Interviewer: The target is the BRCT domain of DNA ligase from Acinetobacter baylyi: PTRQPLNGESWVVTGTLETMGRDEATQRLQALGARVSGSVSSKTKCVVAGEKAGSKLDKAEKLQIRVMNEQEFLAFLAQYSA

The starting binder is this nanobody, numbered sequentially along its chain: QVQLVESGGGSVQAGGSLRLSCAASGSTSRIQYMGWFRQAPGKEREGVAALNVMSGLTYYADSVKGRFTVSLDNAKNTVYLQMNSLKPEDTALYYCAATKMYSGDSLSEKNYQYWGQGTQVTVSA

A model of the two together, with the target as the first chain:
């Protein structure tokens, strides 16, 4: 098992999450080694899109960046729970 | 640019089990969802089961919940459909599908870009 499984990856969190705030989502990704950015680019590995995600989701779709909704994000995080 | 090859179809008596496999090859690194659809003669193709490749979260049609299990072997880029407690109404041509597009409805066929040729499942009474 990797201590920093997302090391070197750039992630974006956008929209409103129901189960946690964006700060908590950011902290959880950073704990796994990711860098959380405010903007989507071709270097972005994944966008976590809550409700009303807006233009960042549109950009991710145009650039074919992987996207997760909140339910998928929670399942993703569960894979790393101790 | 993504090729999907199904296997594992066949004939079985009601109550039996079958396991379908679907190997993905080509430019697979950005696939977000993989899933299974089926089409019975004279009916529209319907979503059966799907999973998100990154999270492992699974989705099932109500008609198969508790009986079918979709899973993924990331190392082999292979998705499986374990079908238990099969019924005659499960008889259909089963297709593997994949998509790189984000989807709010992972069981809707219009969201899937890549399709296999299909494998026949026949369940006799």

Designer: All structures and binding changes here are computed predictions, not laboratory measurements.

Interviewer: Binder M54, in CDR2, rests against target W11, C46, R66 and M68, and its backbone hydrogen-bonds to Q79. Is the M54L design predicted to bind more strongly than the start?

Designer: No, more weakly, so the start remains the incumbent. No reliable binding pose emerges. Branched leucine may fit this largely nonpolar patch less well than flexible methionine.

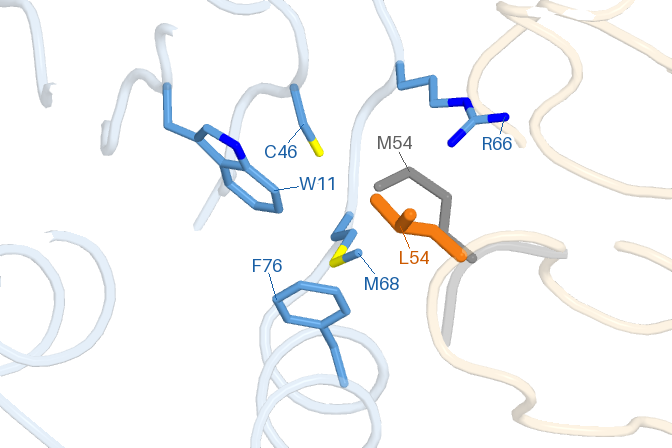
M54L is shown with the old side chain gray, the new one orange, and target W11, C46, R66, M68 and F76 blue. The close-ups each come from a single predicted structure, whose polar contacts are dashed; the text goes by what most predictions agree on, which may be fewer bonds.

Interviewer: Binder G56 has no consistent target contact. How would binding shift with G56L?

Designer: It is predicted to strengthen, making this the incumbent. Leucine only grazes target Q79. Binder R30 gains a hydrogen bond to target L63's backbone, while binder N52 loses its bond to target E72. These contacts don't clearly explain the gain.

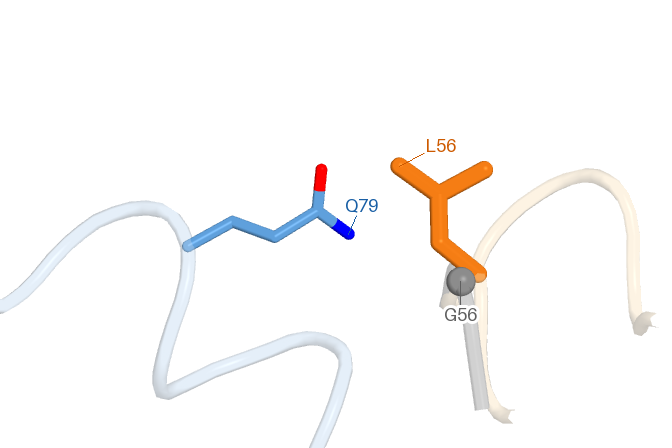
G56L is shown with target Q79.

Interviewer: Binder Y59 hydrogen-bonds to target E72. Is Y59W predicted to be deleterious?

Designer: Yes, severely, and the complex becomes uncertain. Tryptophan is bulkier and lacks the hydroxyl, so it probably cannot reach the carboxylate in the same way.

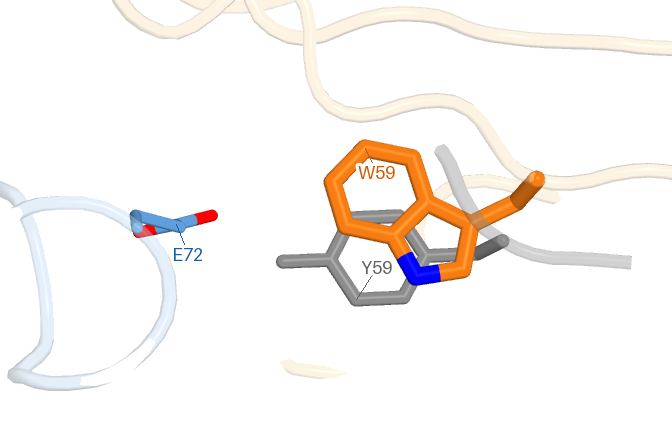
Y59W is shown with target E72.

Interviewer: In CDR3, binder Y102 lies against target L57 and V67. Which direction does predicted affinity move with Y102L?

Designer: Sharply downward, with no dependable pose. Leucine is hydrophobic too, which suggests that this surface needs something more, perhaps tyrosine's reach or flat ring.

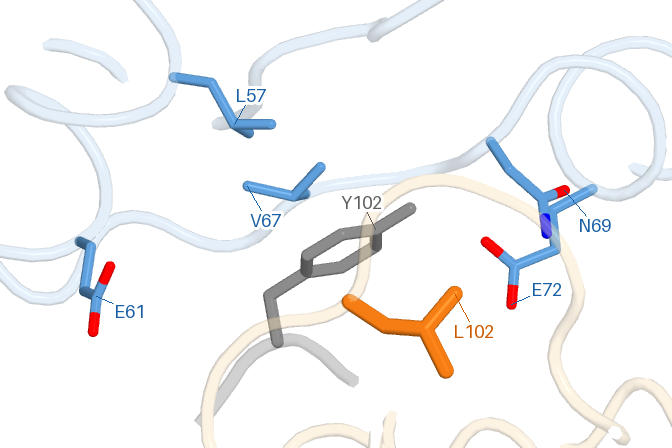
Y102L is shown with target L57, E61, V67, N69 and E72.

Interviewer: In CDR1, binder Y33 leans on target E72 and hydrogen-bonds to it. Is Y33G a stronger binder than the incumbent?

Designer: No, it is predicted to be far weaker, and its placement is unclear. Glycine removes the whole side chain, presumably costing both interactions, and may loosen the loop.

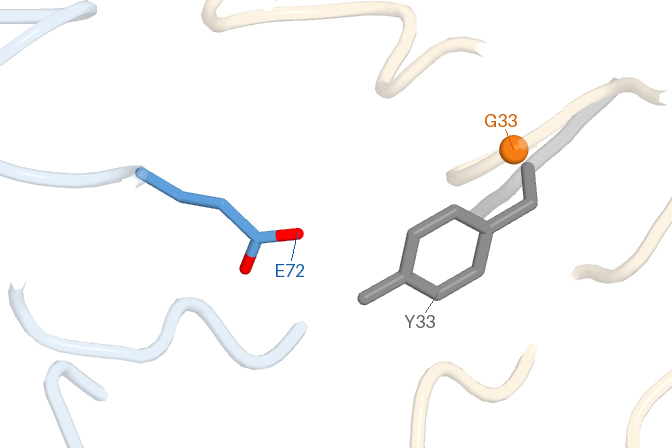
Y33G is shown with target E72.

Interviewer: Binder R30 hydrogen-bonds to the backbone of target L63. How would binding shift with R30L?

Designer: It is expected to weaken. Leucine merely brushes target R66, and binder M54 loses contact with target C46. A nonpolar side chain cannot donate a hydrogen bond to a backbone carbonyl, which probably explains the decline.

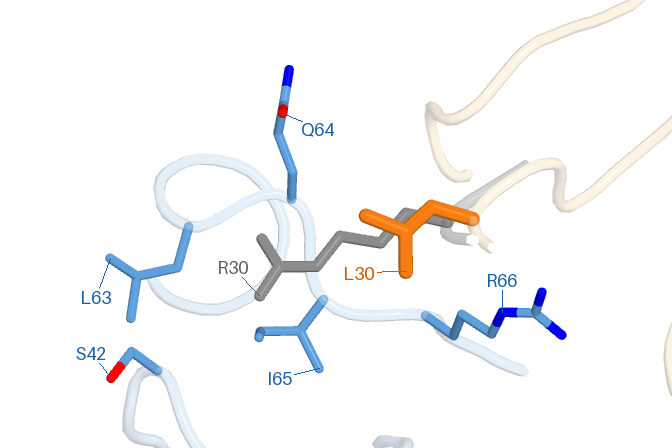
R30L is shown with target S42, L63, Q64, I65 and R66.

Interviewer: Y102K puts lysine where the binder's tyrosine meets target L57 and V67. Is that deleterious?

Designer: Yes, the predicted loss is large, and no trustworthy pose appears. Lysine has length but no ring, and its charge may be poorly accommodated beside those nonpolar residues.

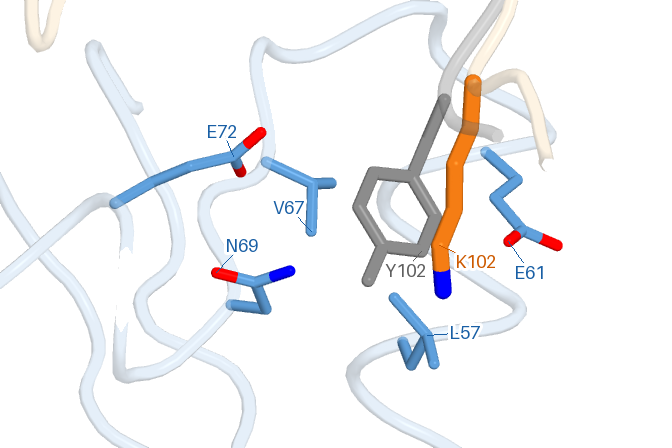
Y102K is shown with target L57, E61, V67, N69 and E72.

Interviewer: The binder's own L57, in CDR2, sits against target Q71, E72 and A75. Which way does modelled affinity move with L57F?

Designer: Upward, so the incumbent now carries G56L+L57F. Phenylalanine touches the same residues, and its broad ring may cover that helix surface better. Binder S55 also gains contact with target M68, while binder R30 loses its bond to target L63.

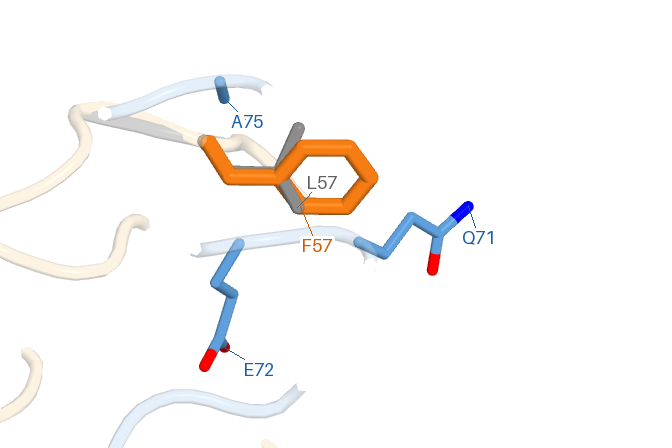
Binder L57F is shown with target Q71, E72 and A75.

Interviewer: In this incumbent, binder R30 hydrogen-bonds to target Q64's backbone. Is R30E predicted to bind more strongly?

Designer: No, more weakly. Glutamate makes only glancing contact with target R66. Like leucine, it offers a carbonyl no side-chain donor, which may be their shared problem.

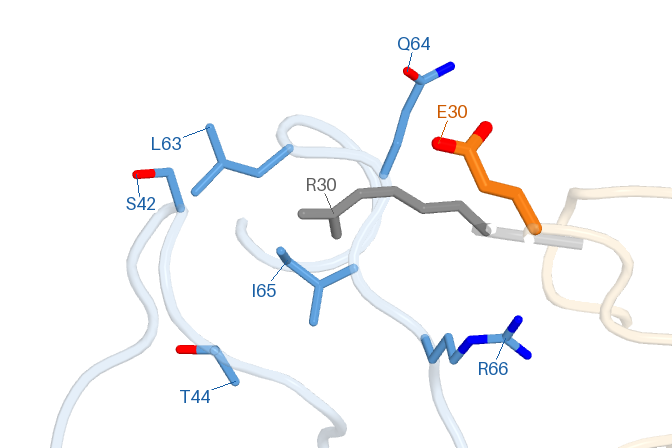
R30E is shown with target S42, T44, L63, Q64, I65 and R66.

Interviewer: How would binding shift if the binder took on Y102V, replacing the ring that meets target L57 and V67?

Designer: It is predicted to weaken greatly, leaving the pose in doubt. Valine is probably too short to span that surface. Together with leucine and lysine, it suggests a need for tyrosine's size and shape.

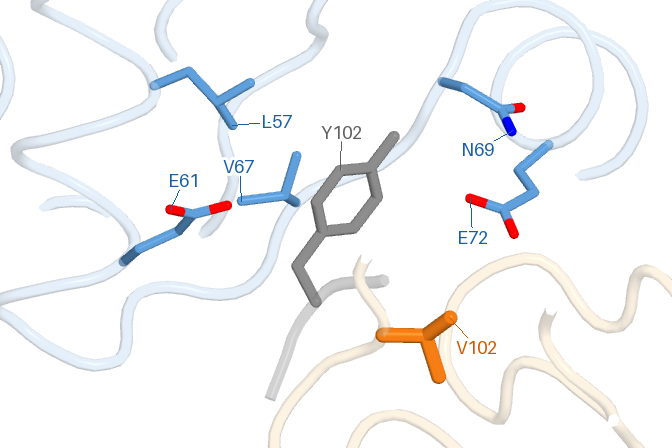
Y102V, laid onto the earlier design's pose, is shown with target L57, E61, V67, N69 and E72.

Interviewer: Binder Y33 and Y59 both hydrogen-bond to target E72, and Y33 also presses against it. Is Y33H+Y59K deleterious?

Designer: Yes, strongly so in the prediction, with no credible pose. Both replacements can donate hydrogen bonds and lysine is positive, so geometry may matter more than charge around E72. Neither mutation can be blamed individually.

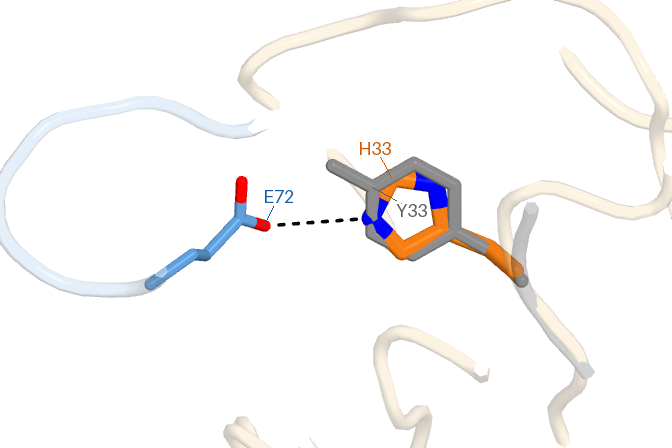
Y33H is shown with target E72.

Interviewer: Y59S+Y102R changes the binder tyrosine bonded to target E72 and the one against target L57 and V67. Where does predicted affinity go?

Designer: Steeply downward, and the binder has no clear placement. Serine may fall short of E72, and arginine may suit the nonpolar patch poorly, but this design cannot separate the effects.

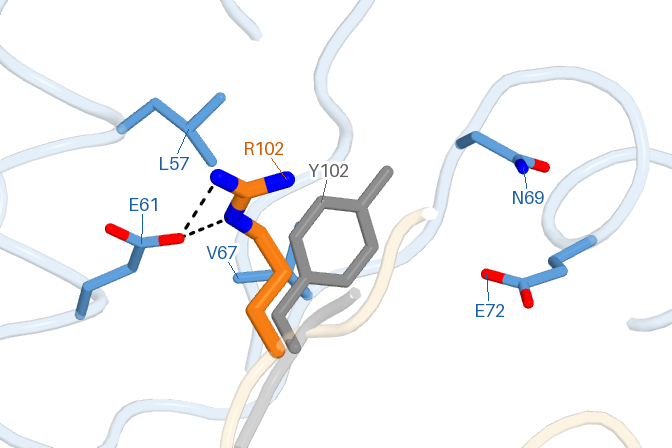
Y102R is shown with target L57, E61, V67, N69 and E72.

Interviewer: Binder Q32 lies along target R66 and hydrogen-bonds to V67's backbone, while binder Y59 bonds to target E72. Is Q32W+Y59W stronger than the incumbent?

Designer: No, its computed binding is far weaker, and its pose is unresolved. Y59W alone is very damaging in an earlier design and could account for this, so it says little about Q32W.

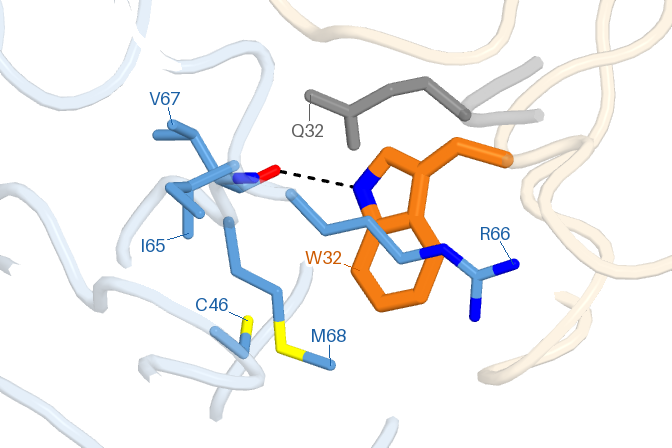
Q32W is shown with target C46, I65, R66, V67 and M68.

Interviewer: Binder S55 nestles among target M68, E72, A75 and F76, with its backbone bonded to Q79. How would binding shift with S55Y?

Designer: It is expected to weaken greatly. No convincing complex emerges, plausibly because a space that fits serine has no room for an aromatic ring.

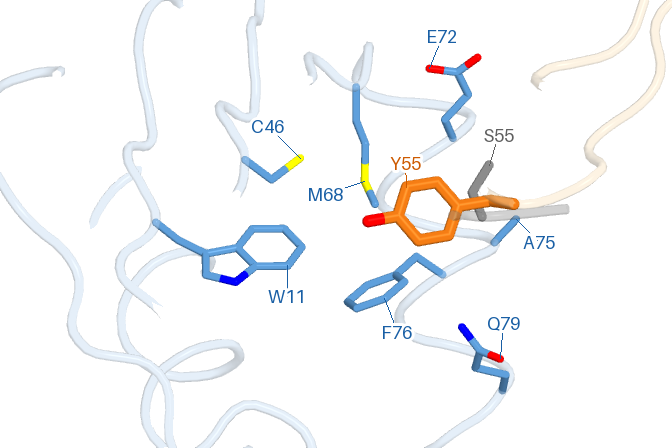
S55Y is shown with target W11, C46, M68, E72, A75, F76 and Q79.

Interviewer: S55L puts leucine in that serine's place beside target M68, E72, A75 and F76. Is it deleterious?

Designer: Yes, predicted binding falls heavily, again without a reliable pose. Aromatic and aliphatic replacements both fare badly despite several nonpolar neighbours, which points to a size limit.

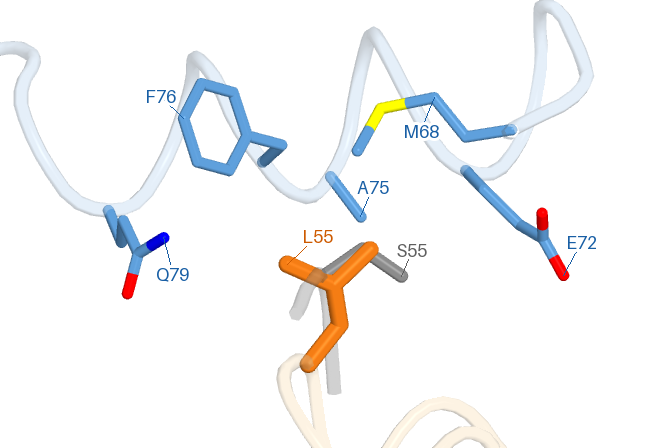
S55L is shown with target M68, E72, A75, F76 and Q79.

Interviewer: Y33Q exchanges the binder tyrosine that touches and hydrogen-bonds to target E72 for glutamine. Which direction does affinity move?

Designer: Downward, by the prediction. Glutamine keeps no consistent contact with the target. It can donate hydrogen bonds, but probably lacks the reach and rigidity that hold tyrosine's hydroxyl beside E72.

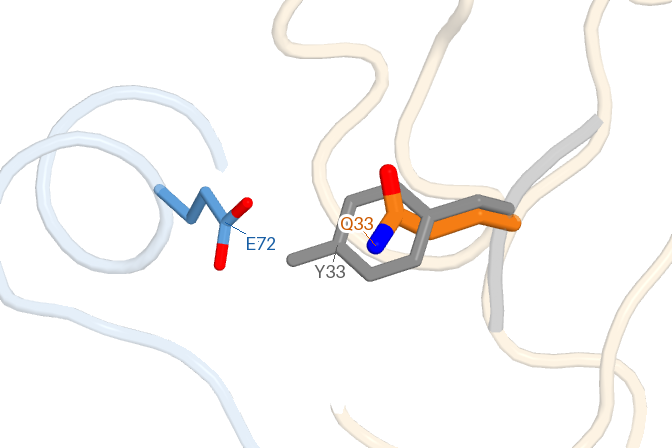
Y33Q is shown with target E72.

Interviewer: Binder M54 now contacts target W11, K45, C46, R66 and M68, with its backbone bonded to Q79. Is M54V predicted to be a stronger binder?

Designer: No, weaker. Valine keeps the backbone bond and touches target R66, M68 and F76, but loses W11, K45 and C46. Binder S55 also loses target A75. Taken with leucine's result, this suggests that the site prefers a long, unbranched side chain.

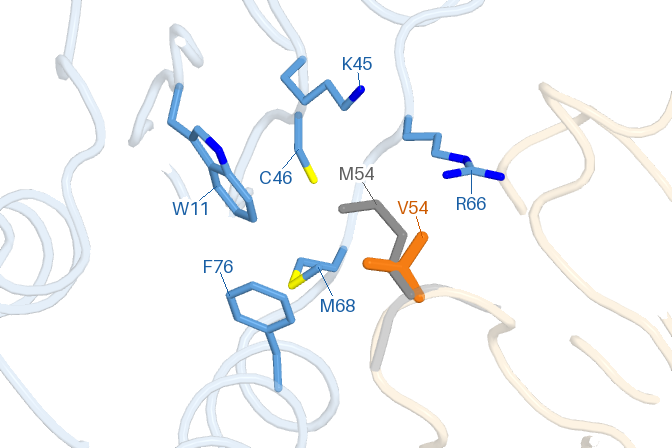
M54V is shown with target W11, K45, C46, R66, M68 and F76.

Interviewer: Binder S29, in CDR1, bonds through its backbone to target R66, and binder G104, in CDR3, has no persistent contact. How would binding shift with S29D+G104K?

Designer: It is predicted to strengthen, and both mutations join the incumbent. D29 keeps the backbone bond, K104 finds no regular partner, and binder R30 regains its bond to target L63's backbone. Aspartate's negative charge may complement target R66, but neither mutation can take the credit alone.

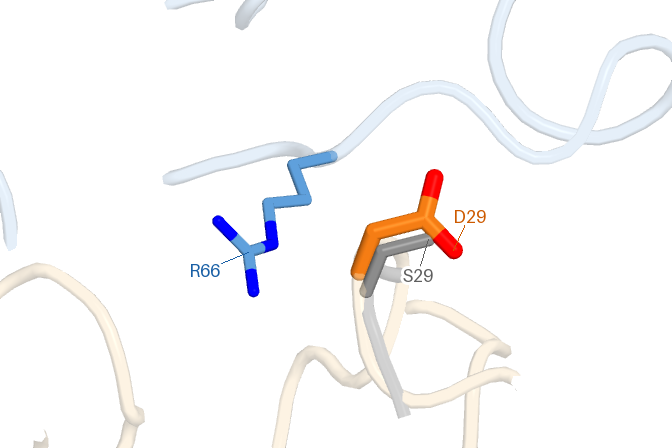
S29D is shown with target R66.

Interviewer: Q32N shortens the binder side chain that rests on target R66 and hydrogen-bonds to V67's backbone. Is it deleterious?

Designer: No, it is predicted to be advantageous and becomes the incumbent. Asparagine keeps both interactions. Target N69 gains a hydrogen bond with binder Y59 and contact with binder Y102, while binder S55 loses target M68. The shorter amide may let neighbouring loops settle closer.

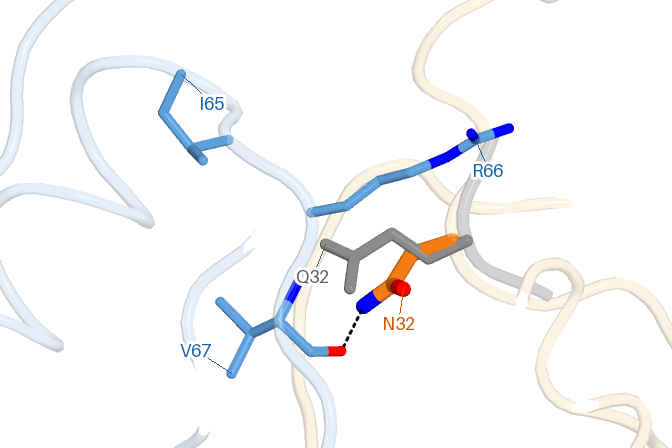
Q32N is shown with target I65, R66 and V67.

Interviewer: Which design is best overall?

Designer: The one carrying S29D+Q32N+G56L+L57F+G104K, which has a confidently modelled interface and far better predicted binding than the start. Its sequence is: QVQLVESGGGSVQAGGSLRLSCAASGSTDRINYMGWFRQAPGKEREGVAALNVMSLFTYYADSVKGRFTVSLDNAKNTVYLQMNSLKPEDTALYYCAATKMYSKDSLSEKNYQYWGQGTQVTVSA

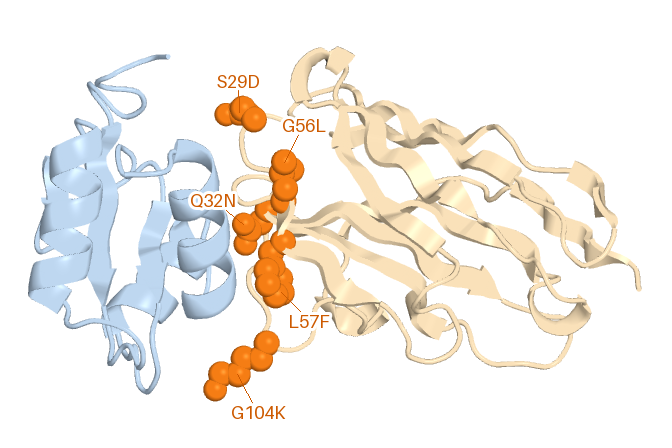
The whole final complex is shown with the target pale blue, the binder pale orange, and side chains that differ from the start as orange spheres.

Interviewer: What does this target want from a binder?

Designer: The predictions favor a CDR1 that hydrogen-bonds along the target loop around R66 and V67. Binder positions 29 and 31 use their backbones, R30 reaches the backbone of target S42 and L63, and position 32 prefers asparagine's short amide to glutamine.

They also favor tyrosines at binder positions 33 and 59 to hydrogen-bond with target E72, and another at 102 to cover target L57 and V67. In CDR2, they favor flexible methionine at 54 for the patch around target W11, C46 and M68, small serine at 55, and phenylalanine at 57 against the target helix. Binder L56 and the D29 and K104 pair accompany predicted gains, for less certain reasons.

The predictions argue against bulk at binder position 55, branching at 54, losing the hydrogen-bond donor at 30, and replacing any of those three tyrosines.